The binder covered a patch of helix, strand and loop on a polymerase nucleotidyl transferase domain-containing protein from Amycolatopsis, where exposed hydrophobic side chains lay among acidic and basic ones.

Target sequence: MCYIEPGDELAASLAQAIGRSRPEVSRLIRAYRATRFHPTSPAGRVLARHRSEVLALAHAHKAKNVRVFGSVARGEDDEGSDIDLLVDLDPDADLVDLAALDIELERLLGYPVDIVPARMLKRDIKSSALAEAVEL

Starting minibinder sequence: MTPEQRRRRARNRRAIRKMNKFLILLGERVAELAQDPELEGEYERAAALFERQTAFFIRFVRAVEAEERAQ

Predicted starting complex, target first:
């Protein structure tokens, strides 16, 4: 029994169309997907729909490199899930920035938001979160 | 209590929980940094930030409590 993921079919089609090997195109497609957030789940779709606004609000509150992790990153969220975001804070950001960003994102998205600054994480916990995170 | 007051209280409590979570995470990071003498500069910056944010957090909670007493 053979299970073929949709990405493998795309890679075969593109390899044929552009004259590259299937493994080479598969690596390109995986790299592209790793840099783009393409959810099919409820909270994930809302987050993706508001991507530009989320990034703008983050920037306004001294946060950058917004990544999603947790259930939303895995596509396992439902209507009751939190949206977990991992961010890098500017050196002069503080709790006021984080609290304001959390409040504004919750209003924008209609879901509870959990903003997690990478610099506030212990080393092993940060490594675990980064391994799961998908760039918004 | 009005629906608007109820929503504001819920928002304030979420902000307090978020700030408390951030302080716990930062405090754990400060403790980790304290164990590595090669990171003394980073330790000093993180400890100073933790002190400032703790002071802000206490003031924020007191302001929320005063607001709710006025309701």
């Amino acid at each position: 029994m053979c299970y073929i993921e949709p990405g493998d079919e795309l890679a075969a089609s593109l390899a044929q169309a552009i004259g590259r090997s299937r493994p080479e195109v598969s690596r390109l497609i995986r790299a592209y997907r790793a840099t783009r957030f393409h959810p099919t789940s409820p909270a994930g779709r809302v987050l993706a729909r508001h991507r530009s606004e989320v990034l703008a609000l983050a920037h306004a509150h001294k946060a950058k490199n917004v990544r999603v992790f947790g259930s939303v990153a895995r596509g396992e969220d439902d209507e009751g899930s939190d949206i977990d975001l991992l961010v890098d804070l500017d050196p002069d950001a503080d709790l006021v920035d984080l609290a304001a960003l959390d409040i504004e994102l919750e209003r924008l998205l209609g879901y509870p938001v959990d903003i997690v600054p990478a610099r506030m994480l212990k080393r092993d916990i940060k490594s675990s979160a980064l391994a799961e995170a998908v760039e918004l | 209590m009005t629906p608007e007051q109820r929503r504001r209280r819920a928002r304030n409590r979420r902000a307090i929980r978020k700030m408390n979570k951030f302080l716990i995470l930062l405090g754990e990071r400060v403790a980790e940094l304290a164990q590595d003498p090669e990171l003394e500069g980073e330790y000093e910056r993180a400890a100073a930030l933790f002190e400032r944010q703790t002071a802000f957090f206490i003031r924020f909670v007191r302001a929320v409590e005063a607001e709710e007493r006025a309701q």

All structures and effects on binding described here were computed, and none was tested by experiment. The binder had 71 residues, so every higher residue number below belongs to the target. In each round, mutations were made on the best design so far, termed the reference, and judged against it. The first reference was the starting design, which could not be placed on the target with confidence.

Round 1 introduced L25M in the binder's first helix and was predicted to improve binding. The binder now took up a defined position, with M25 resting against target M120. The longer, more flexible methionine may have fitted this hydrophobic surface better than branched leucine. The mutation was carried forward.

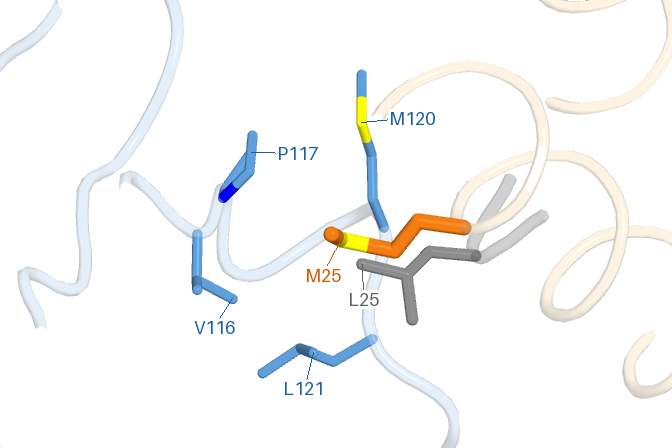
L25M with target V116, P117, M120 and L121, showing the old side chain in gray, the new one in orange and target residues in blue. In every panel, a dashed line is a polar contact in that particular model; only those that persist from model to model count as bonds in the text.

Round 2 combined M19Q and L26V, giving a design expected to be a much weaker binder. In the reference, these first-helix residues lay on hydrophobic surface, M19 on target L95, V96 and A99, and L26 on M120. The variant had no reliable placement and was discarded. Either a polar amide at 19 or a shorter side chain at 26 could have contributed.

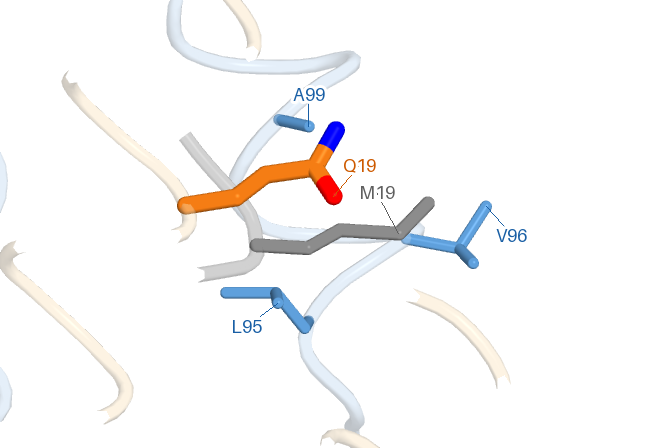
M19Q with target L95, V96 and A99.

In round 3, F22S was predicted to impair binding severely. The F22 ring had reached from the first helix to target L98, I115, P117 and M120, and with serine no dependable complex emerged. A small polar side chain probably left this hydrophobic site unfilled, and F22 was retained.

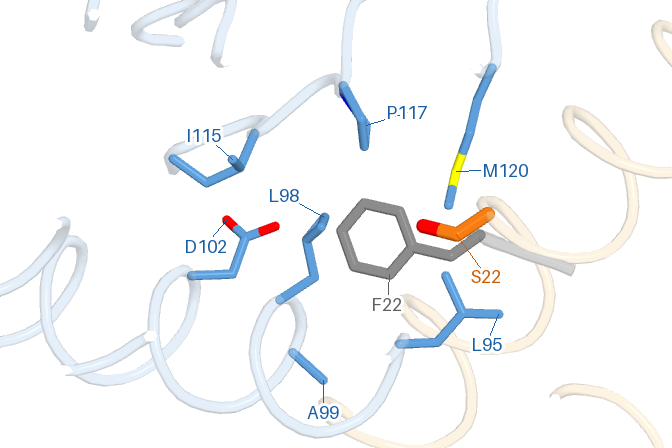
F22S among target residues including L98, I115, P117 and M120.

The K21M and R52V variant of round 4 was expected to be a far weaker binder and was set aside. K21, in the first helix, had formed salt bridges with target D102 and D114, whereas R52, in the second, had no persistent target contact. The binding position became uncertain. Lost charge pairing may have contributed, as may valine's low helix propensity, but the two effects were not separated.

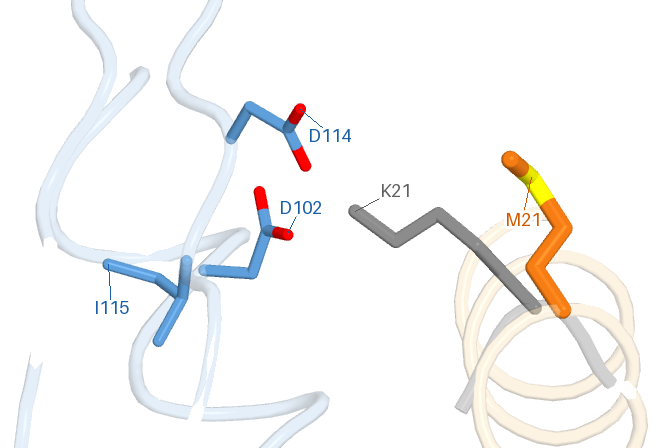
K21M, overlaid on the earlier design's pose, with target D102, D114 and I115.

Round 5 made F56V in the second helix, which was predicted to improve binding greatly. Phenylalanine had contacted target V96; valine contacted D94 instead, and binder F22 gained a contact with L95. Removing the bulky ring may have let the helices settle more favorably around this part of the target. This design became the reference.

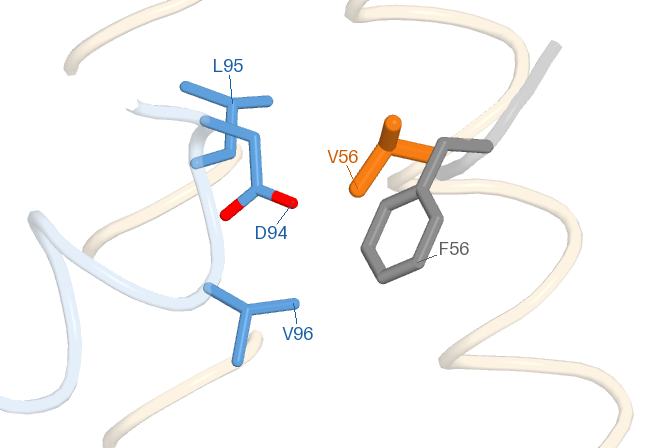
F56V with target D94, L95 and V96.

Round 6 tested L26V alone, and the result was expected to be a weaker binder. Valine still touched target M120, as leucine had, and binder L49 now did too. However, binder E28 lost its contact with K122, and R29 approached the similarly charged K126. The shorter, beta-branched side chain may have shifted the interface unfavorably, and leucine was kept.

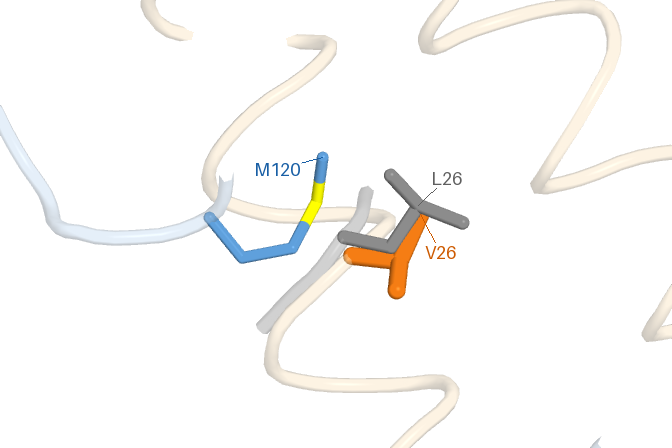
L26V with target M120.

In round 7, E32K and F60M together were predicted to impair binding sharply. E32, late in the first helix, had lain against target K122 and R123 and hydrogen-bonded to the R123 backbone, while F60 in the second helix only grazed V96. The variant could not be positioned reliably and was dropped. Repulsion between the new lysine and the basic loop was a plausible cause, though F60M could have shared in the effect.

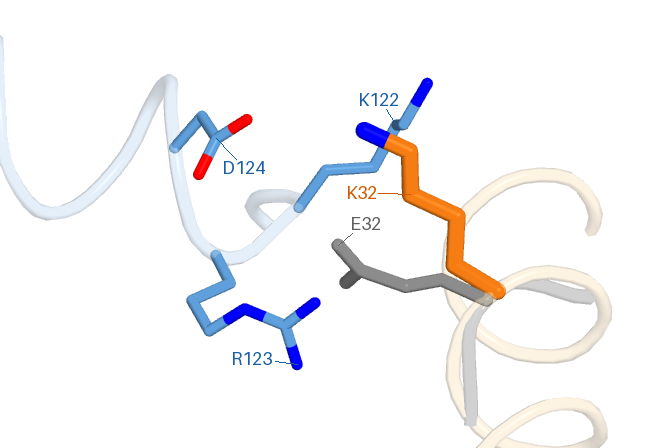
E32K, overlaid on the earlier design's pose, with target K122, R123 and D124.

E51A, in round 8, left predicted binding essentially unchanged. Neither side chain at this second-helix position engaged the target consistently, which probably explained the tolerance. Binder E32 came near the acidic target D124 without evident cost. The mutation was not adopted.

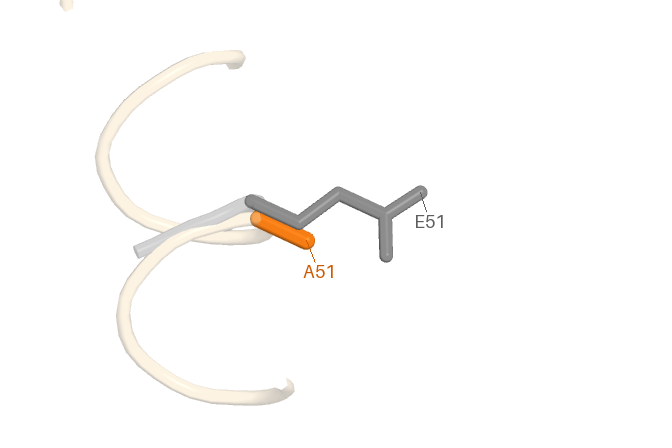
E51A, with no target residue near enough to be drawn.

Round 9 introduced L23I in the first helix, yielding a design expected to be a weaker binder. Both isomers contacted target L95, so the contacts did not explain the difference. Branching closer to the backbone may have suited the helix or the local fit less well. The reference kept L23.

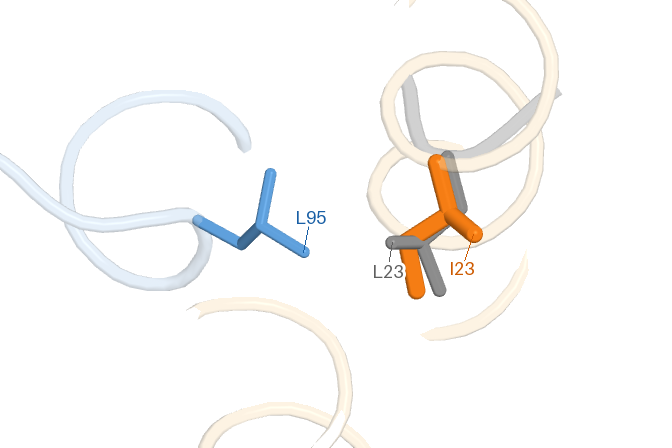
L23I with target L95.

Round 10 paired F22P with F60N and was predicted to impair binding greatly. F22 had nestled among target L95, L98, I115 and P117, whereas F60 made only a glancing contact with V96. No trustworthy placement was found, and the pair was rejected. Proline removed the ring and, lacking a backbone amide hydrogen, probably disturbed the first helix, although its effect was not isolated.

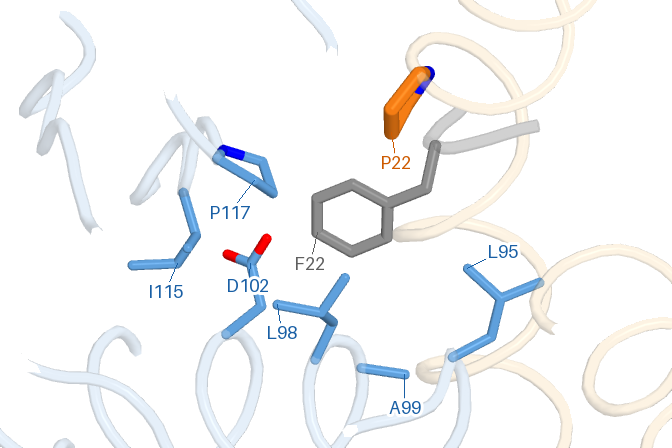
F22P, overlaid on the earlier design's pose, among target residues including L95, L98, I115 and P117.

With R14E and R29K, both in the first helix, the round 11 design was expected to be a much weaker binder. Residue 14 still touched target I103 but now put a negative charge beside E106. K29 preserved arginine's contacts with M120 and L121 and added a hydrogen bond to the L121 backbone. Elsewhere, binder K18 gained I103, E32 neared the acidic D124, M19 lost A99 and E28 lost K122. Repulsion at E106 seemed the likeliest explanation, without being proven. Neither mutation was kept.

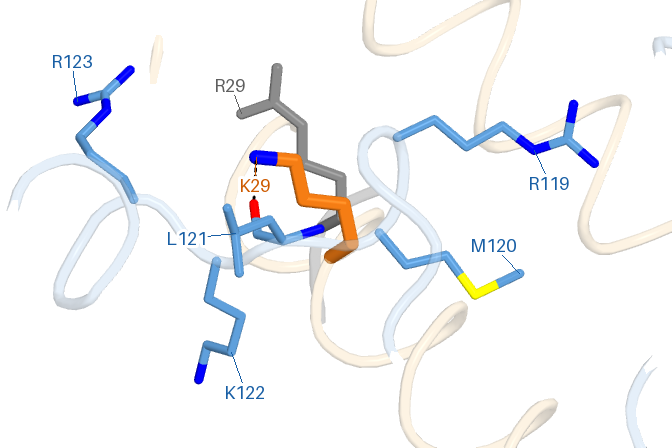
R29K with target R119, M120, L121, K122 and R123.

Round 12 combined R29F and L49D and was predicted to improve binding. Residue 29 moved from contacting target M120 and L121 to contacting R119 and M120, while residue 49, in the second helix, gave up its contact with R119. Binder K18 gained I103, F22 gained D102, and E28 formed a salt bridge with K122; M19 lost A99, and F22 lost L95 and P117. An aromatic ring can lie well against methionine and arginine, and a less positive binder may have suited this basic region. Both mutations entered the reference, with their separate contributions unresolved.

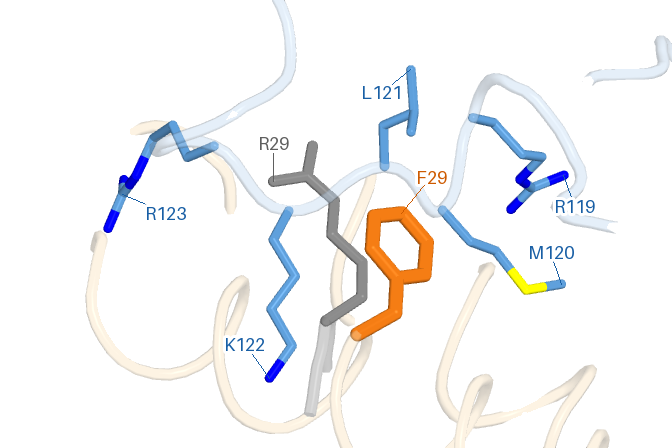
R29F with target R119, M120, L121, K122 and R123.

In round 13, K21S and L26T gave a design expected to be a weaker binder. Serine lost the lysine's salt bridge with target D114, threonine maintained the contact with M120, and binder M25 lost V116. The outcome resembled that of L26V, suggesting again that a short, beta-branched residue fitted poorly at 26, although K21S may have added to the cost. The reference stood.

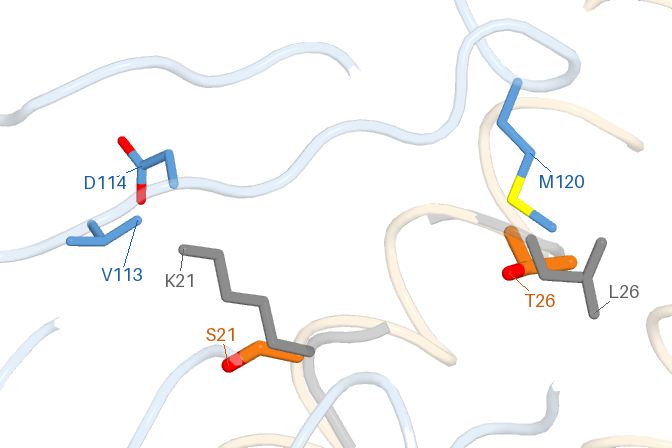
L26T and K21S with target V113, D114 and M120.

F22R and A46V, in round 14, had little net effect on predicted binding. Whereas F22 had contacted target L98, D102 and I115, arginine lay along L95 and L98 and formed a salt bridge with D114. Residue 46, in the second helix, lost a marginal contact with R119. Binder R11 gained I103 and F29 exchanged R119 for L121 and K122, while E28 lost its salt bridge and E32 its packing against R123. Arginine's long aliphatic stem and charge pairing may have compensated for the ring in a way serine could not. The pair was not carried forward.

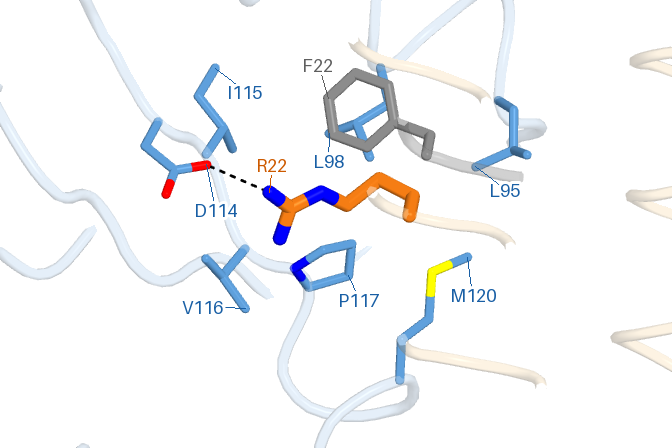
F22R among target residues including L95, L98, D114 and I115.

Round 15 introduced R14K and K21Q, and the variant was expected to bind about as well as the reference, which it did not replace. K14 reproduced arginine's contact with target I103 and its salt bridge with E106. Q21 lost the salt bridge with D114, and binder K18 lost I103. The charge pair at 21 therefore appeared dispensable here, which cautioned against attributing rounds 4 and 13 to its loss alone.

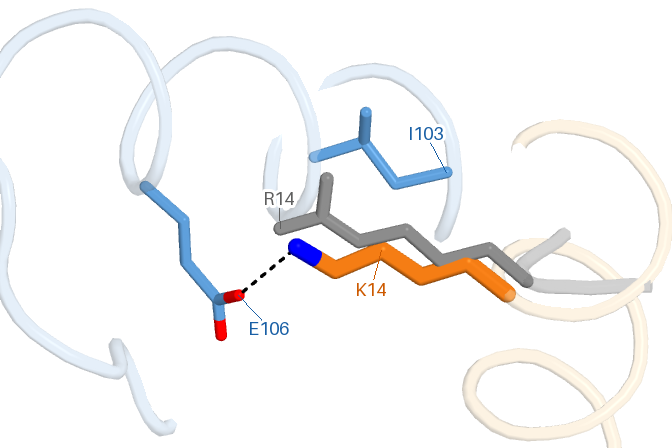
R14K with target I103 and E106.

In round 16, F57M was predicted neither to improve nor to impair binding appreciably. Both side chains only brushed target L95 from the second helix. Binder R11 gained a salt bridge with E104 and F22 regained L95, but these contacts brought no clear advantage, and F57 remained.

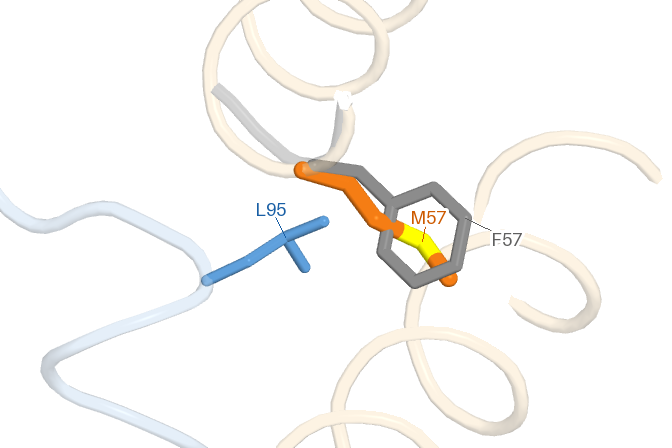
F57M with target L95.

E28N, made in the first helix in round 17, left expected binding much the same. Asparagine gave up the salt bridge with target K122, and the one between binder D36 and target R123 also disappeared. Such pairs may contribute little when water competes for the charges. The reference was unchanged.

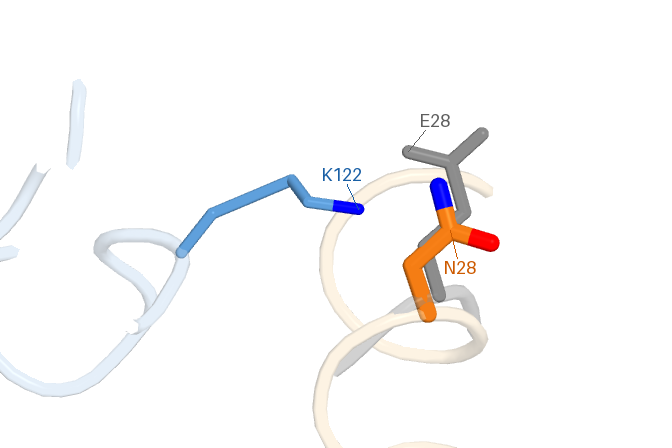
E28N with target K122.

Round 18 combined K18H and Q53T and was predicted to impair binding severely. From the first helix, K18 had stretched across target A99, D102 and I103 and formed salt bridges with D102 and E106. From the second, Q53 had contacted D94 and L95 and hydrogen-bonded to the L95 backbone. The variant lacked a well-defined position and was discarded. Histidine, shorter and mostly neutral, and threonine, with less reach than glutamine, probably could not sustain these interactions, but their effects were not separated.

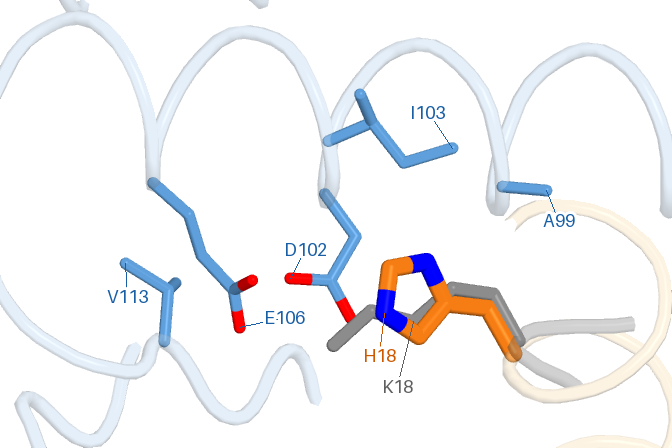
K18H, overlaid on the earlier design's pose, with target A99, D102, I103, E106 and V113.

The best design overall was that of round 12, carrying L25M, R29F, L49D and F56V. It had a confidently modeled interface and was expected to be a far stronger binder than the starting design.

Final sequence: MTPEQRRRRARNRRAIRKMNKFLIMLGEFVAELAQDPELEGEYERAAADFERQTAVFIRFVRAVEAEERAQ

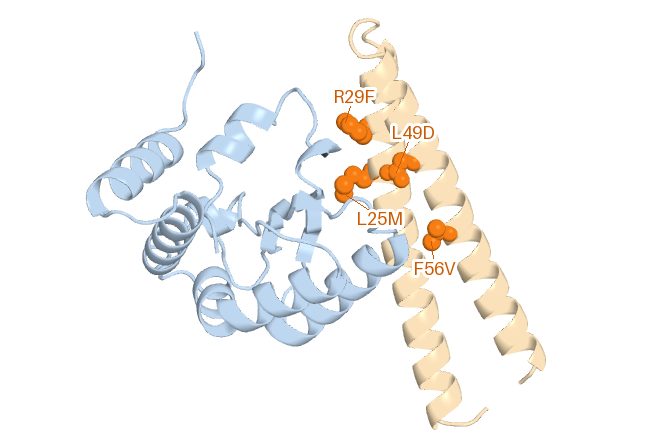
The whole final complex, with the target in pale blue, the binder in pale orange and side chains that differ from the start as orange spheres.

Taken together, the predictions favored a binder whose first helix laid a hydrophobic face across the target, with M19 and L23 on target L95, F22 on L98 and I115, and M25, L26 and F29 around M120. Position 22 appeared to need a large side chain, either phenylalanine or, in one paired test, arginine. Methionine was preferred at 25 and leucine at 23 and 26, while phenylalanine at 29 was favored in combination with aspartate at 49. On the second helix, the predictions preferred the compact valine to phenylalanine at 56, near the point where Q53 reached the backbone of target L95.

Around this core, the favored designs matched the target's charges, with long basic residues at 14 and 18 facing the acidic D102 and E106 patch, and glutamate at 32 facing K122 and R123. The salt bridges from binder positions 21, 28 and 36 seemed less important, and positions 51 and 57 tolerated the substitutions tried. The predictions argued against serine at 22 and beta-branched residues at 23 or 26. Less certainly, because the evidence came from paired mutations, they also disfavored proline at 22, a polar residue at 19, charge reversal at 14 or 32, and shorter side chains at 18 and 53.